The target is a bacterial peptidase A2 domain-containing protein.

Target sequence: MQFIEHDGLIFIPITLGYNSKSYQVTDCILDTGSAGTIIDVDLIGFNPKIPGILKRLHGIGGHQDVVAQQVDFIKIENCRLENILVEFGDLKNSYGIKGILGTNLLRFMNFYLNFNQREIEFFFNE

Starting nanobody, numbered sequentially along its chain, as is the target: QVQLVESGGGLVQAGGSLRLSCAASGSLSNIFQMGWYRQAPGKQRELVAAILEGGILKYADSVKGRFTLSRDNAKNTVYLQMNSLKPEDTAVYYCNVKIRDSYWGQGTQVTVSS

Co-folded model of the target and the binder:
Amino acid sequence: MQFIEHDGLIFIPITLGYNSKSYQVTDCILDTGSAGTIIDVDLIGFNPKIPGILKRLHGIGGHQDVVAQQVDFIKIENCRLENILVEFGDLKNSYGIKGILGTNLLRFMNFYLNFNQREIEFFFNE
Amino acid sequence: QVQLVESGGGLVQAGGSLRLSCAASGSLSNIFQMGWYRQAPGKQRELVAAILEGGILKYADSVKGRFTLSRDNAKNTVYLQMNSLKPEDTAVYYCNVKIRDSYWGQGTQVTVSS
Repeated sequence: MQFIEHDGLIFIPITLGYNSKSYQVTDCILDTGSAGTIIDVDLIGFNPKIPGILKRLHGIGGHQDVVAQQVDFIKIENCRLENILVEFGDLKNSYGIKGILGTNLLRFMNFYLNFNQREIEFFFNE
Repeated sequence: QVQLVESGGGLVQAGGSLRLSCAASGSLSNIFQMGWYRQAPGKQRELVAAILEGGILKYADSVKGRFTLSRDNAKNTVYLQMNSLKPEDTAVYYCNVKIRDSYWGQGTQVTVSS
């Protein structure tokens, strides 16, 4: 797929299955420096009845409270992953970032980055 | 060493169902992943479904909602329930187990007729 590069960040779209609904999240950054995957809570109909864990995430700019829940699926290209833990939090002040794709998700796929052509390909390893 | 016993392939009409089974035995400490790949004539082998430690599931999007992978940990067996089969699902289906190295079964043919 083509990715968008803005301010040195790599933006890609994902499909999120949550609470039996499907969402297109178009402005997710690829972030191998994040352990967790964070999605802006305002993009979905958040359901507090789904079992979750309240977490406080710490970064250079301070801290953020999130609720971690298992989602129905995450899909990137032809790669569909189920039982992934996603952290829902407020990303409204993050310069148009709607999600952060961390290593808890990325570790289950291979991907190739080509910055010259602004291309990324996701696939499952043999 | 690891031994894999595959079963459940065959000929089925479009819209039909098959259940593939793969039993693993031998040196099975620290299984990272168990699942199924497929290879159709003239195509690259692709992941169909796999289950990882911790219950993470991988699916090819092409089998979404039609195929279900399950695992019997007591028997070290994975099952692939294939429903609503299409002619494009015709392939050799290979069981795969990953520990540190990857181990493959001999394959089981699945043919879906119109």

Every structure and binding effect described here is a computational prediction, not a measurement.

The first step makes p.Leu52Asn in the binder's CDR2. The starting design, which is the parent until a variant betters it, has no reliable docked position, so Leu52 has no assignable partner. The interface after this substitution is predicted to be less stable. The variant, with a polar amide replacing a hydrocarbon, is also unplaced, and no contact explains the loss.

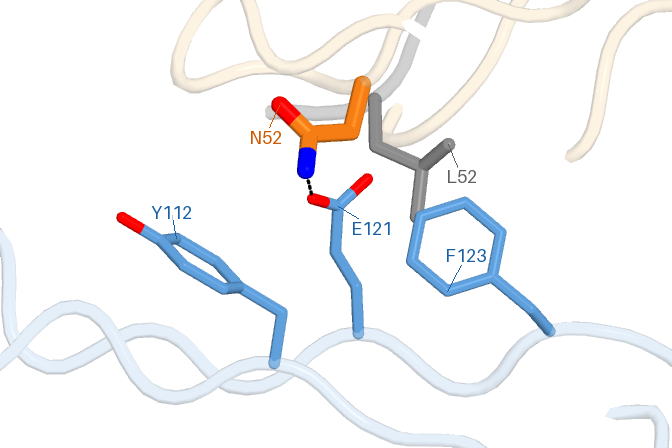
The site of p.Leu52Asn near target Tyr112, Glu121 and Phe123, with the parent overlaid on the variant's pose; in close-ups the old side chain is gray, the new one orange and target residues blue. Dashes in these pictures mark polar contacts in a single prediction; the discussion ignores those that don't recur across predictions.

Step two, p.Ile56Leu, moves the branch point of another CDR2 side chain with no known contacts. This binder is predicted to stick to the target worse than the parent, and its placement stays uncertain.

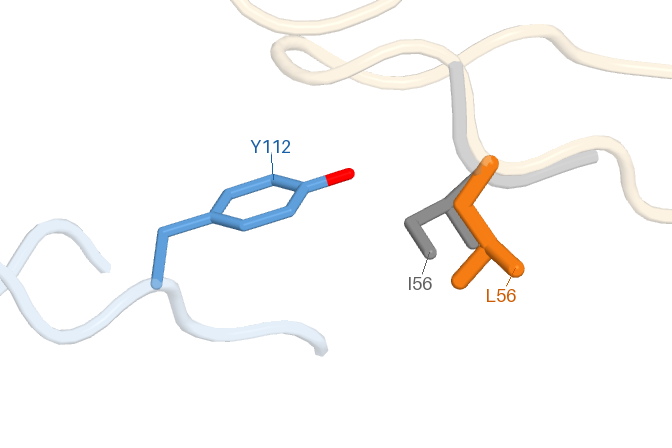
The site of p.Ile56Leu near target Tyr112, with the parent overlaid on the variant's pose.

Step three, p.Leu57Ile, makes the opposite exchange next door, where Leu57 likewise has no established partner. Computed engagement is reduced, with no dependable pose to show why.

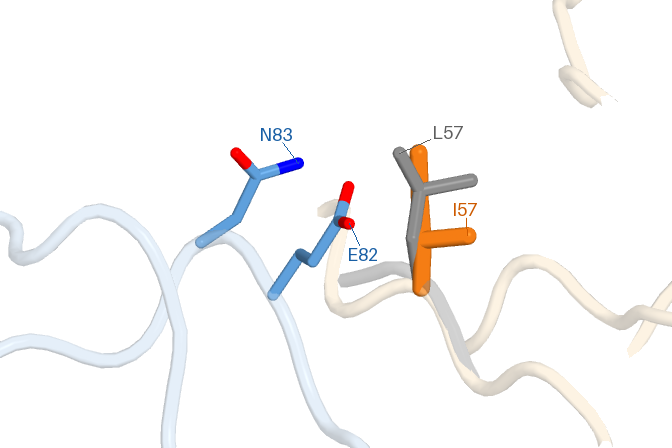
The site of p.Leu57Ile with target Glu82 and Asn83.

Step four, p.Ile56Tyr, puts a phenolic ring in place of the aliphatic Ile56. The substitution is predicted to be unfavorable, and the variant finds no convincing site on the target.

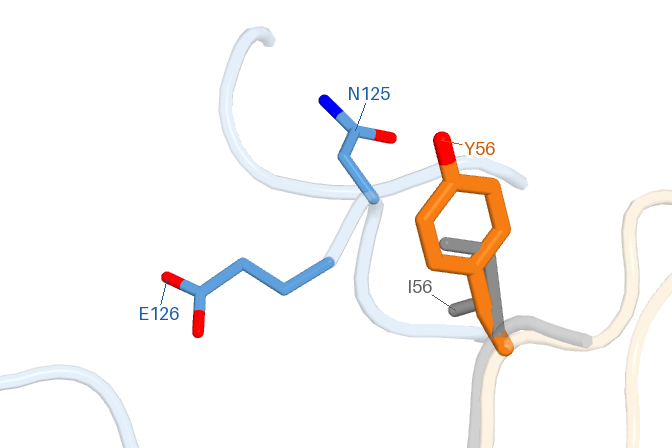
The site of p.Ile56Tyr near target Asn125 and Glu126, with the parent overlaid on the variant's pose.

Step five, p.Leu52Pro, constrains the CDR2 backbone and removes an amide hydrogen. Predicted binding goes down. Proline may distort the loop, but the complex is too uncertain to confirm this.

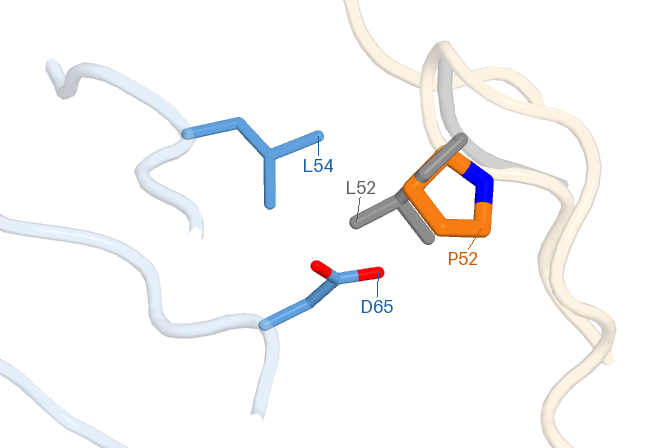
The site of p.Leu52Pro near target Leu54 and Asp65, with the parent overlaid on the variant's pose.

Step six, p.Lys98Tyr, trades a positive charge for an aromatic ring in CDR3, where Lys98 has no defined contact. The predicted outcome is a loss of affinity, and the docking remains unresolved.

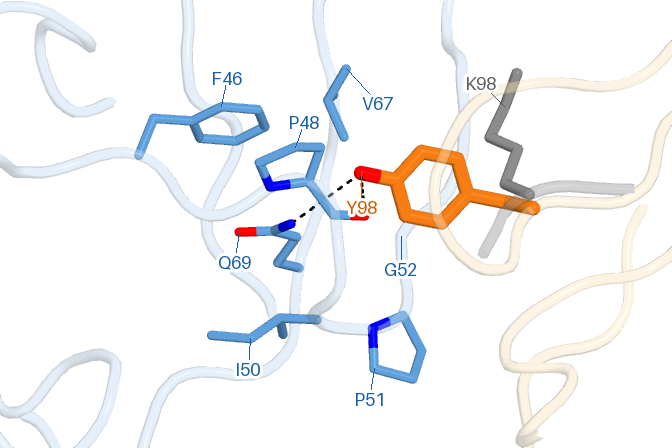
The site of p.Lys98Tyr near target Phe46, Pro48, Ile50 and Val67, with the parent overlaid on the variant's pose.

Step seven, p.Leu57Arg/p.Lys98Met, adds a charge to CDR2 and removes one from CDR3, at positions still without known partners. The modelled interface is less stable. No trustworthy pose emerges, and the two effects cannot be separated.

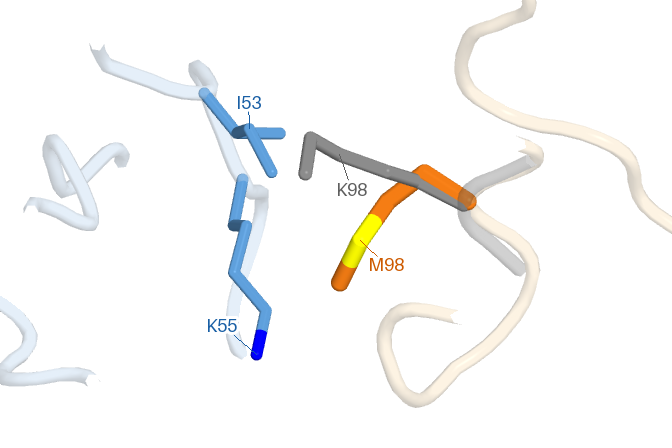
The site of p.Lys98Met near target Ile53 and Lys55, with the parent overlaid on the variant's pose.

Step eight, p.Leu52Val/p.Ile56His, shortens one unplaced CDR2 side chain and makes another polar. The binder bearing both is expected to hold the target less well than the parent, and again yields no reliable contacts.

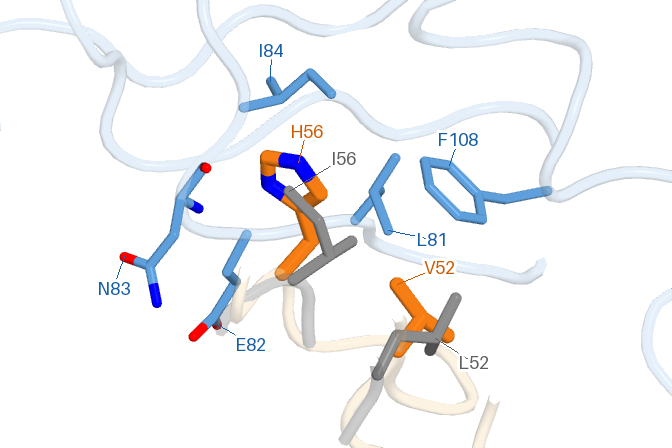
The sites of p.Leu52Val/p.Ile56His with target Leu81, Glu82, Asn83, Ile84 and Phe108.

Step nine, p.Leu57Glu/p.Tyr59Val, introduces an acid and removes a ring in CDR2, neither old residue having an assigned partner. Predicted engagement falls. With the binder still unplaced, the cause is unknown.

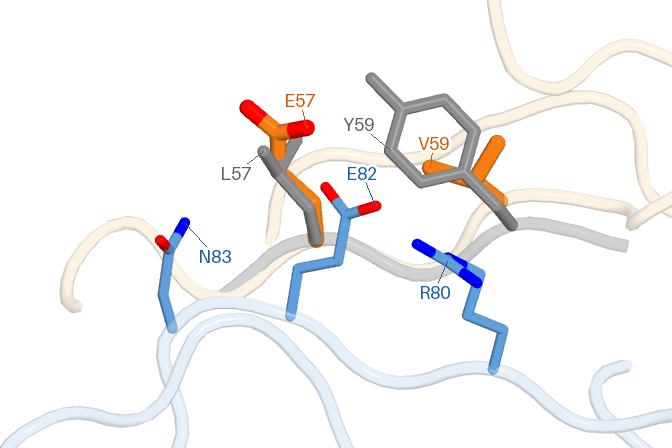
The sites of p.Leu57Glu/p.Tyr59Val with target Arg80, Glu82 and Asn83.

Step ten, p.Gln33Lys/p.Leu52Phe, adds a positive charge to CDR1 and an aromatic ring to CDR2, again replacing residues without known contacts. The pair is predicted to be favorable and becomes the parent. A credible pose now appears, in which binder Phe52 rests against target Phe108 and binder Lys33 grazes target Glu126. Aromatic packing could offer an anchor that the smaller side chains tried at position 52 do not, and the lysine may add electrostatic attraction. Because they arrive together, neither can take the credit alone.

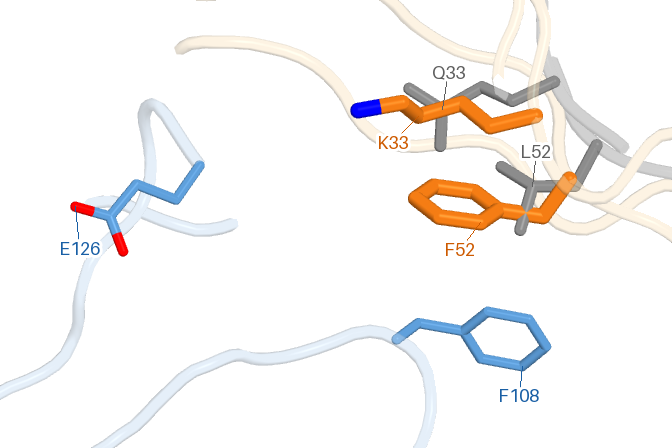
The sites of p.Gln33Lys/p.Leu52Phe with target Phe108 and Glu126.

Step eleven tries p.Leu57Ile in this new parent, where binder Leu57 makes a main-chain hydrogen bond with the main chain of target Glu82. Predicted binding goes down sharply, and the defined pose is lost. Isoleucine can make the same backbone bond, so the contact does not explain the result. Branching closer to the backbone may disturb the local fit, but that is conjecture.

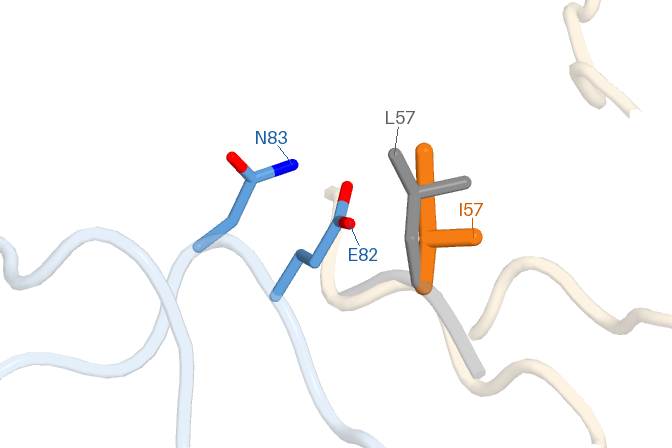
The site of p.Leu57Ile with target Glu82 and Asn83.

Step twelve makes p.Lys58Met in CDR2. Binder Lys58 lies against target Cys79, Leu81 and Phe124 and donates a hydrogen bond to the backbone of Phe108. The predicted outcome is a large gain of affinity, and this variant becomes the parent. Met58 gives up the hydrogen bond, keeps the same packing partners and also packs against Phe108. Elsewhere, binder Trp104 meets target Glu126, while binder Leu47 loses a backbone hydrogen bond to Asn125 and binder Ala60 leaves Phe124.

The likely reason is desolvation. Placing lysine's charge among nonpolar side chains carries a cost that a hydrogen bond may not repay. Methionine offers similar reach and flexibility without the charge.

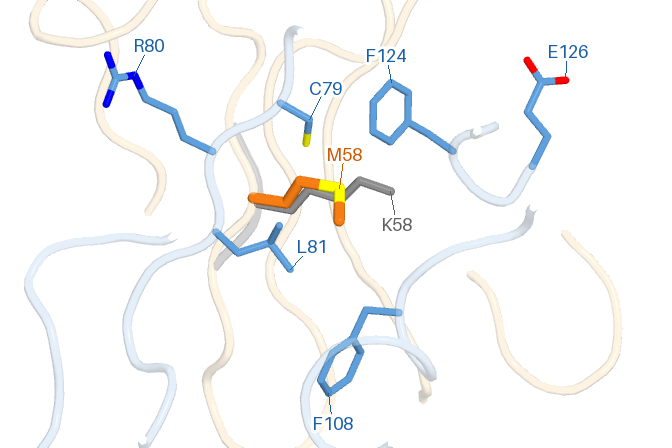
The site of p.Lys58Met with target Cys79, Leu81, Phe108 and Phe124 among the surrounding residues.

Step thirteen makes p.Gly55Asn/p.Tyr59Arg in CDR2. The backbone of binder Gly55 hydrogen-bonds to target Asn83, while binder Tyr59 pairs its main chain with that of Arg80 and lays its ring on Glu82. The interface is predicted to be less stable, so the parent stays. Both backbone interactions survive, Arg59 forms a salt bridge with Glu82, and binder Leu57 now packs on that glutamate. An exposed ion pair may be worth less than the ring it displaces, particularly near the target's positive Arg80, or the loop may need glycine's freedom. The step cannot distinguish these possibilities.

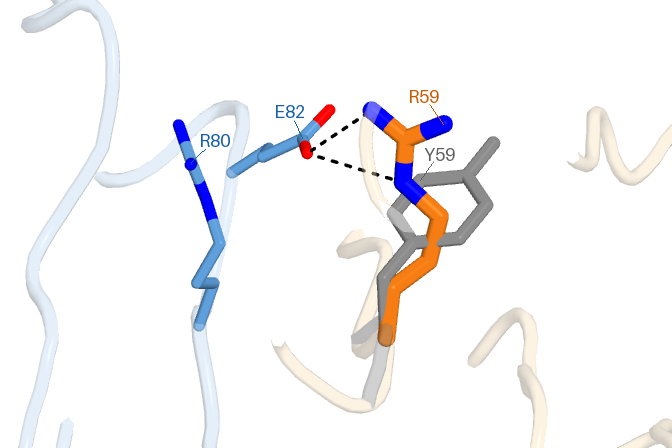
The site of p.Tyr59Arg with target Arg80 and Glu82.

Step fourteen makes p.Lys33His in CDR1, where the parent's lysine has only a glancing contact with target Glu126. This binder is predicted to stick far worse than the parent and is dropped. His33 keeps no lasting contact with the target. Binder Phe32 also loses its packing on Phe108, and binder Glu53 its salt bridge with Arg107. Histidine is shorter and mostly neutral, so lysine's reach and charge plausibly help hold this region in place, more than its light contact suggests.

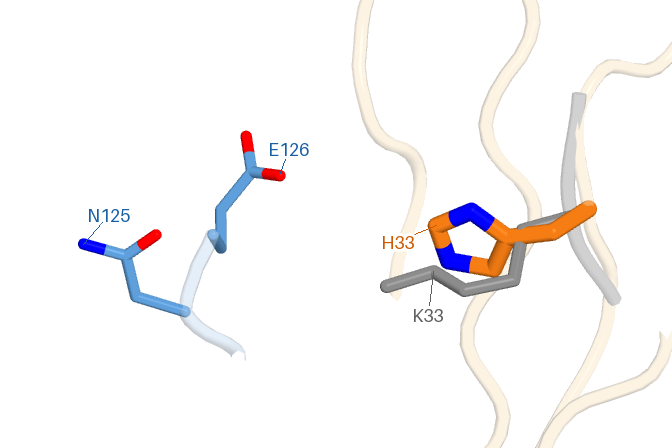
The site of p.Lys33His with target Asn125 and Glu126.

Step fifteen makes p.Lys98Arg in CDR3, where the lysine only brushes target Glu126. Computed engagement improves, and the variant becomes the parent. Arg98 forms a salt bridge with Glu126, and binder Ser102 gains a hydrogen bond to the same residue. In the framework, Arg45 now hydrogen-bonds to the backbone of target Asn125, and Leu47 pairs its main chain with that of Phe124. Since the charge is unchanged, the gain probably comes from geometry: the longer side chain and its planar guanidinium group suit a carboxylate and may steady this end of the target chain.

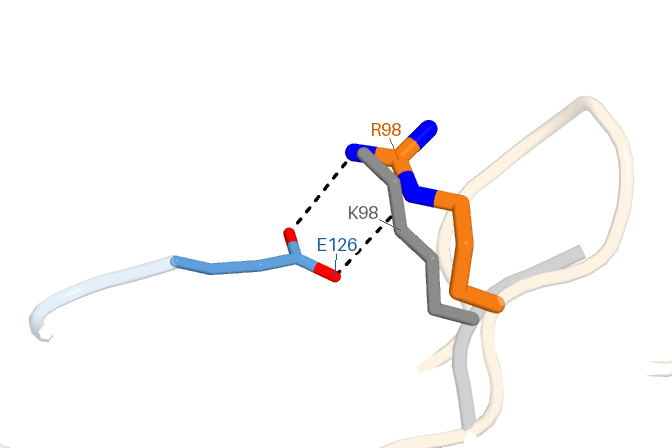
The site of p.Lys98Arg with target Glu126.

Step sixteen makes p.Ser102Pro in CDR3, replacing the serine that hydrogen-bonds to target Glu126. The substitution is predicted to be unfavorable and is not kept. Pro102 scarcely reaches the glutamate, and the hydrogen bonds from binder Arg45 and Leu47 to the target's backbone disappear. Binder Tyr37 gains a bond to the backbone of Phe124 and Arg98 packs on Glu126, apparently without compensating. Proline has no hydrogen-bond donor and restricts the loop, either of which could loosen this polar network.

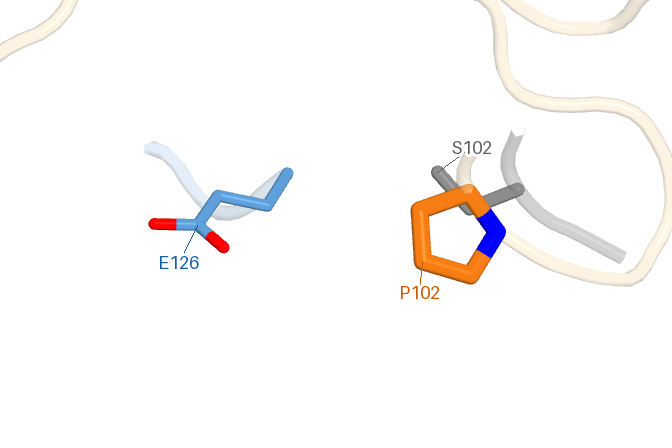
The site of p.Ser102Pro with target Glu126.

The best design overall is p.Gln33Lys/p.Leu52Phe/p.Lys58Met/p.Lys98Arg. It is predicted to bind far better than the starting nanobody, with a confidently modelled interface.

Its sequence: QVQLVESGGGLVQAGGSLRLSCAASGSLSNIFKMGWYRQAPGKQRELVAAIFEGGILMYADSVKGRFTLSRDNAKNTVYLQMNSLKPEDTAVYYCNVRIRDSYWGQGTQVTVSS

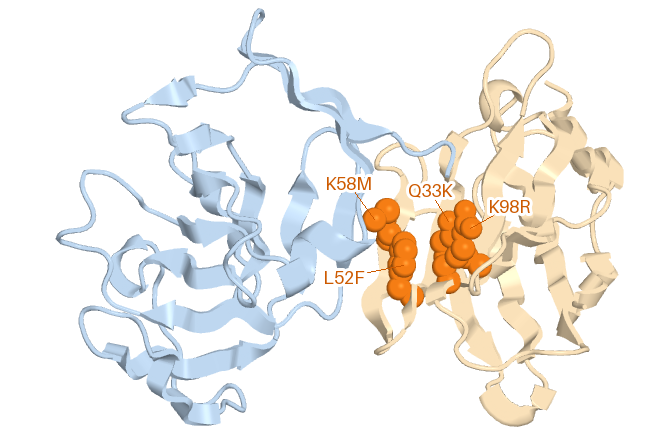
The whole final complex, with the target pale blue, the binder pale orange and the side chains that differ from the start as orange spheres.

For this target, the predictions favor a binder that covers a hydrophobic patch and supplies polar partners around it. The patch comprises target Leu81, Ile84, Phe108 and Phe124. It suits a flexible, uncharged side chain at binder position 58, as in methionine, and an aromatic one at 52, although Phe52 is never tested apart from Lys33. Binder Phe32, Leu47 and Ile56 complete the cover.

Target Glu126 favors long cationic side chains and a hydrogen-bond donor. In the final model, binder Lys33 and Arg98 both form salt bridges with it, Ser102 hydrogen-bonds to it, and Tyr37 and Trp104 pack alongside. Binder Glu53 and Asp61 provide the opposite charge for target Arg107 and Lys75, though neither is varied here.

The predictions also favor preserving the main-chain pairing of binder Leu57, Tyr59 and Asp61 with target Glu82, Arg80 and Asn78, respectively, and of binder Leu47 with Phe124. They argue against a charged lysine at 58, histidine at 33, isoleucine at 57, proline at 102, and the combination of Asn55 with Arg59. The losses seen before a pose emerges are weaker guides, since none can be tied to a contact.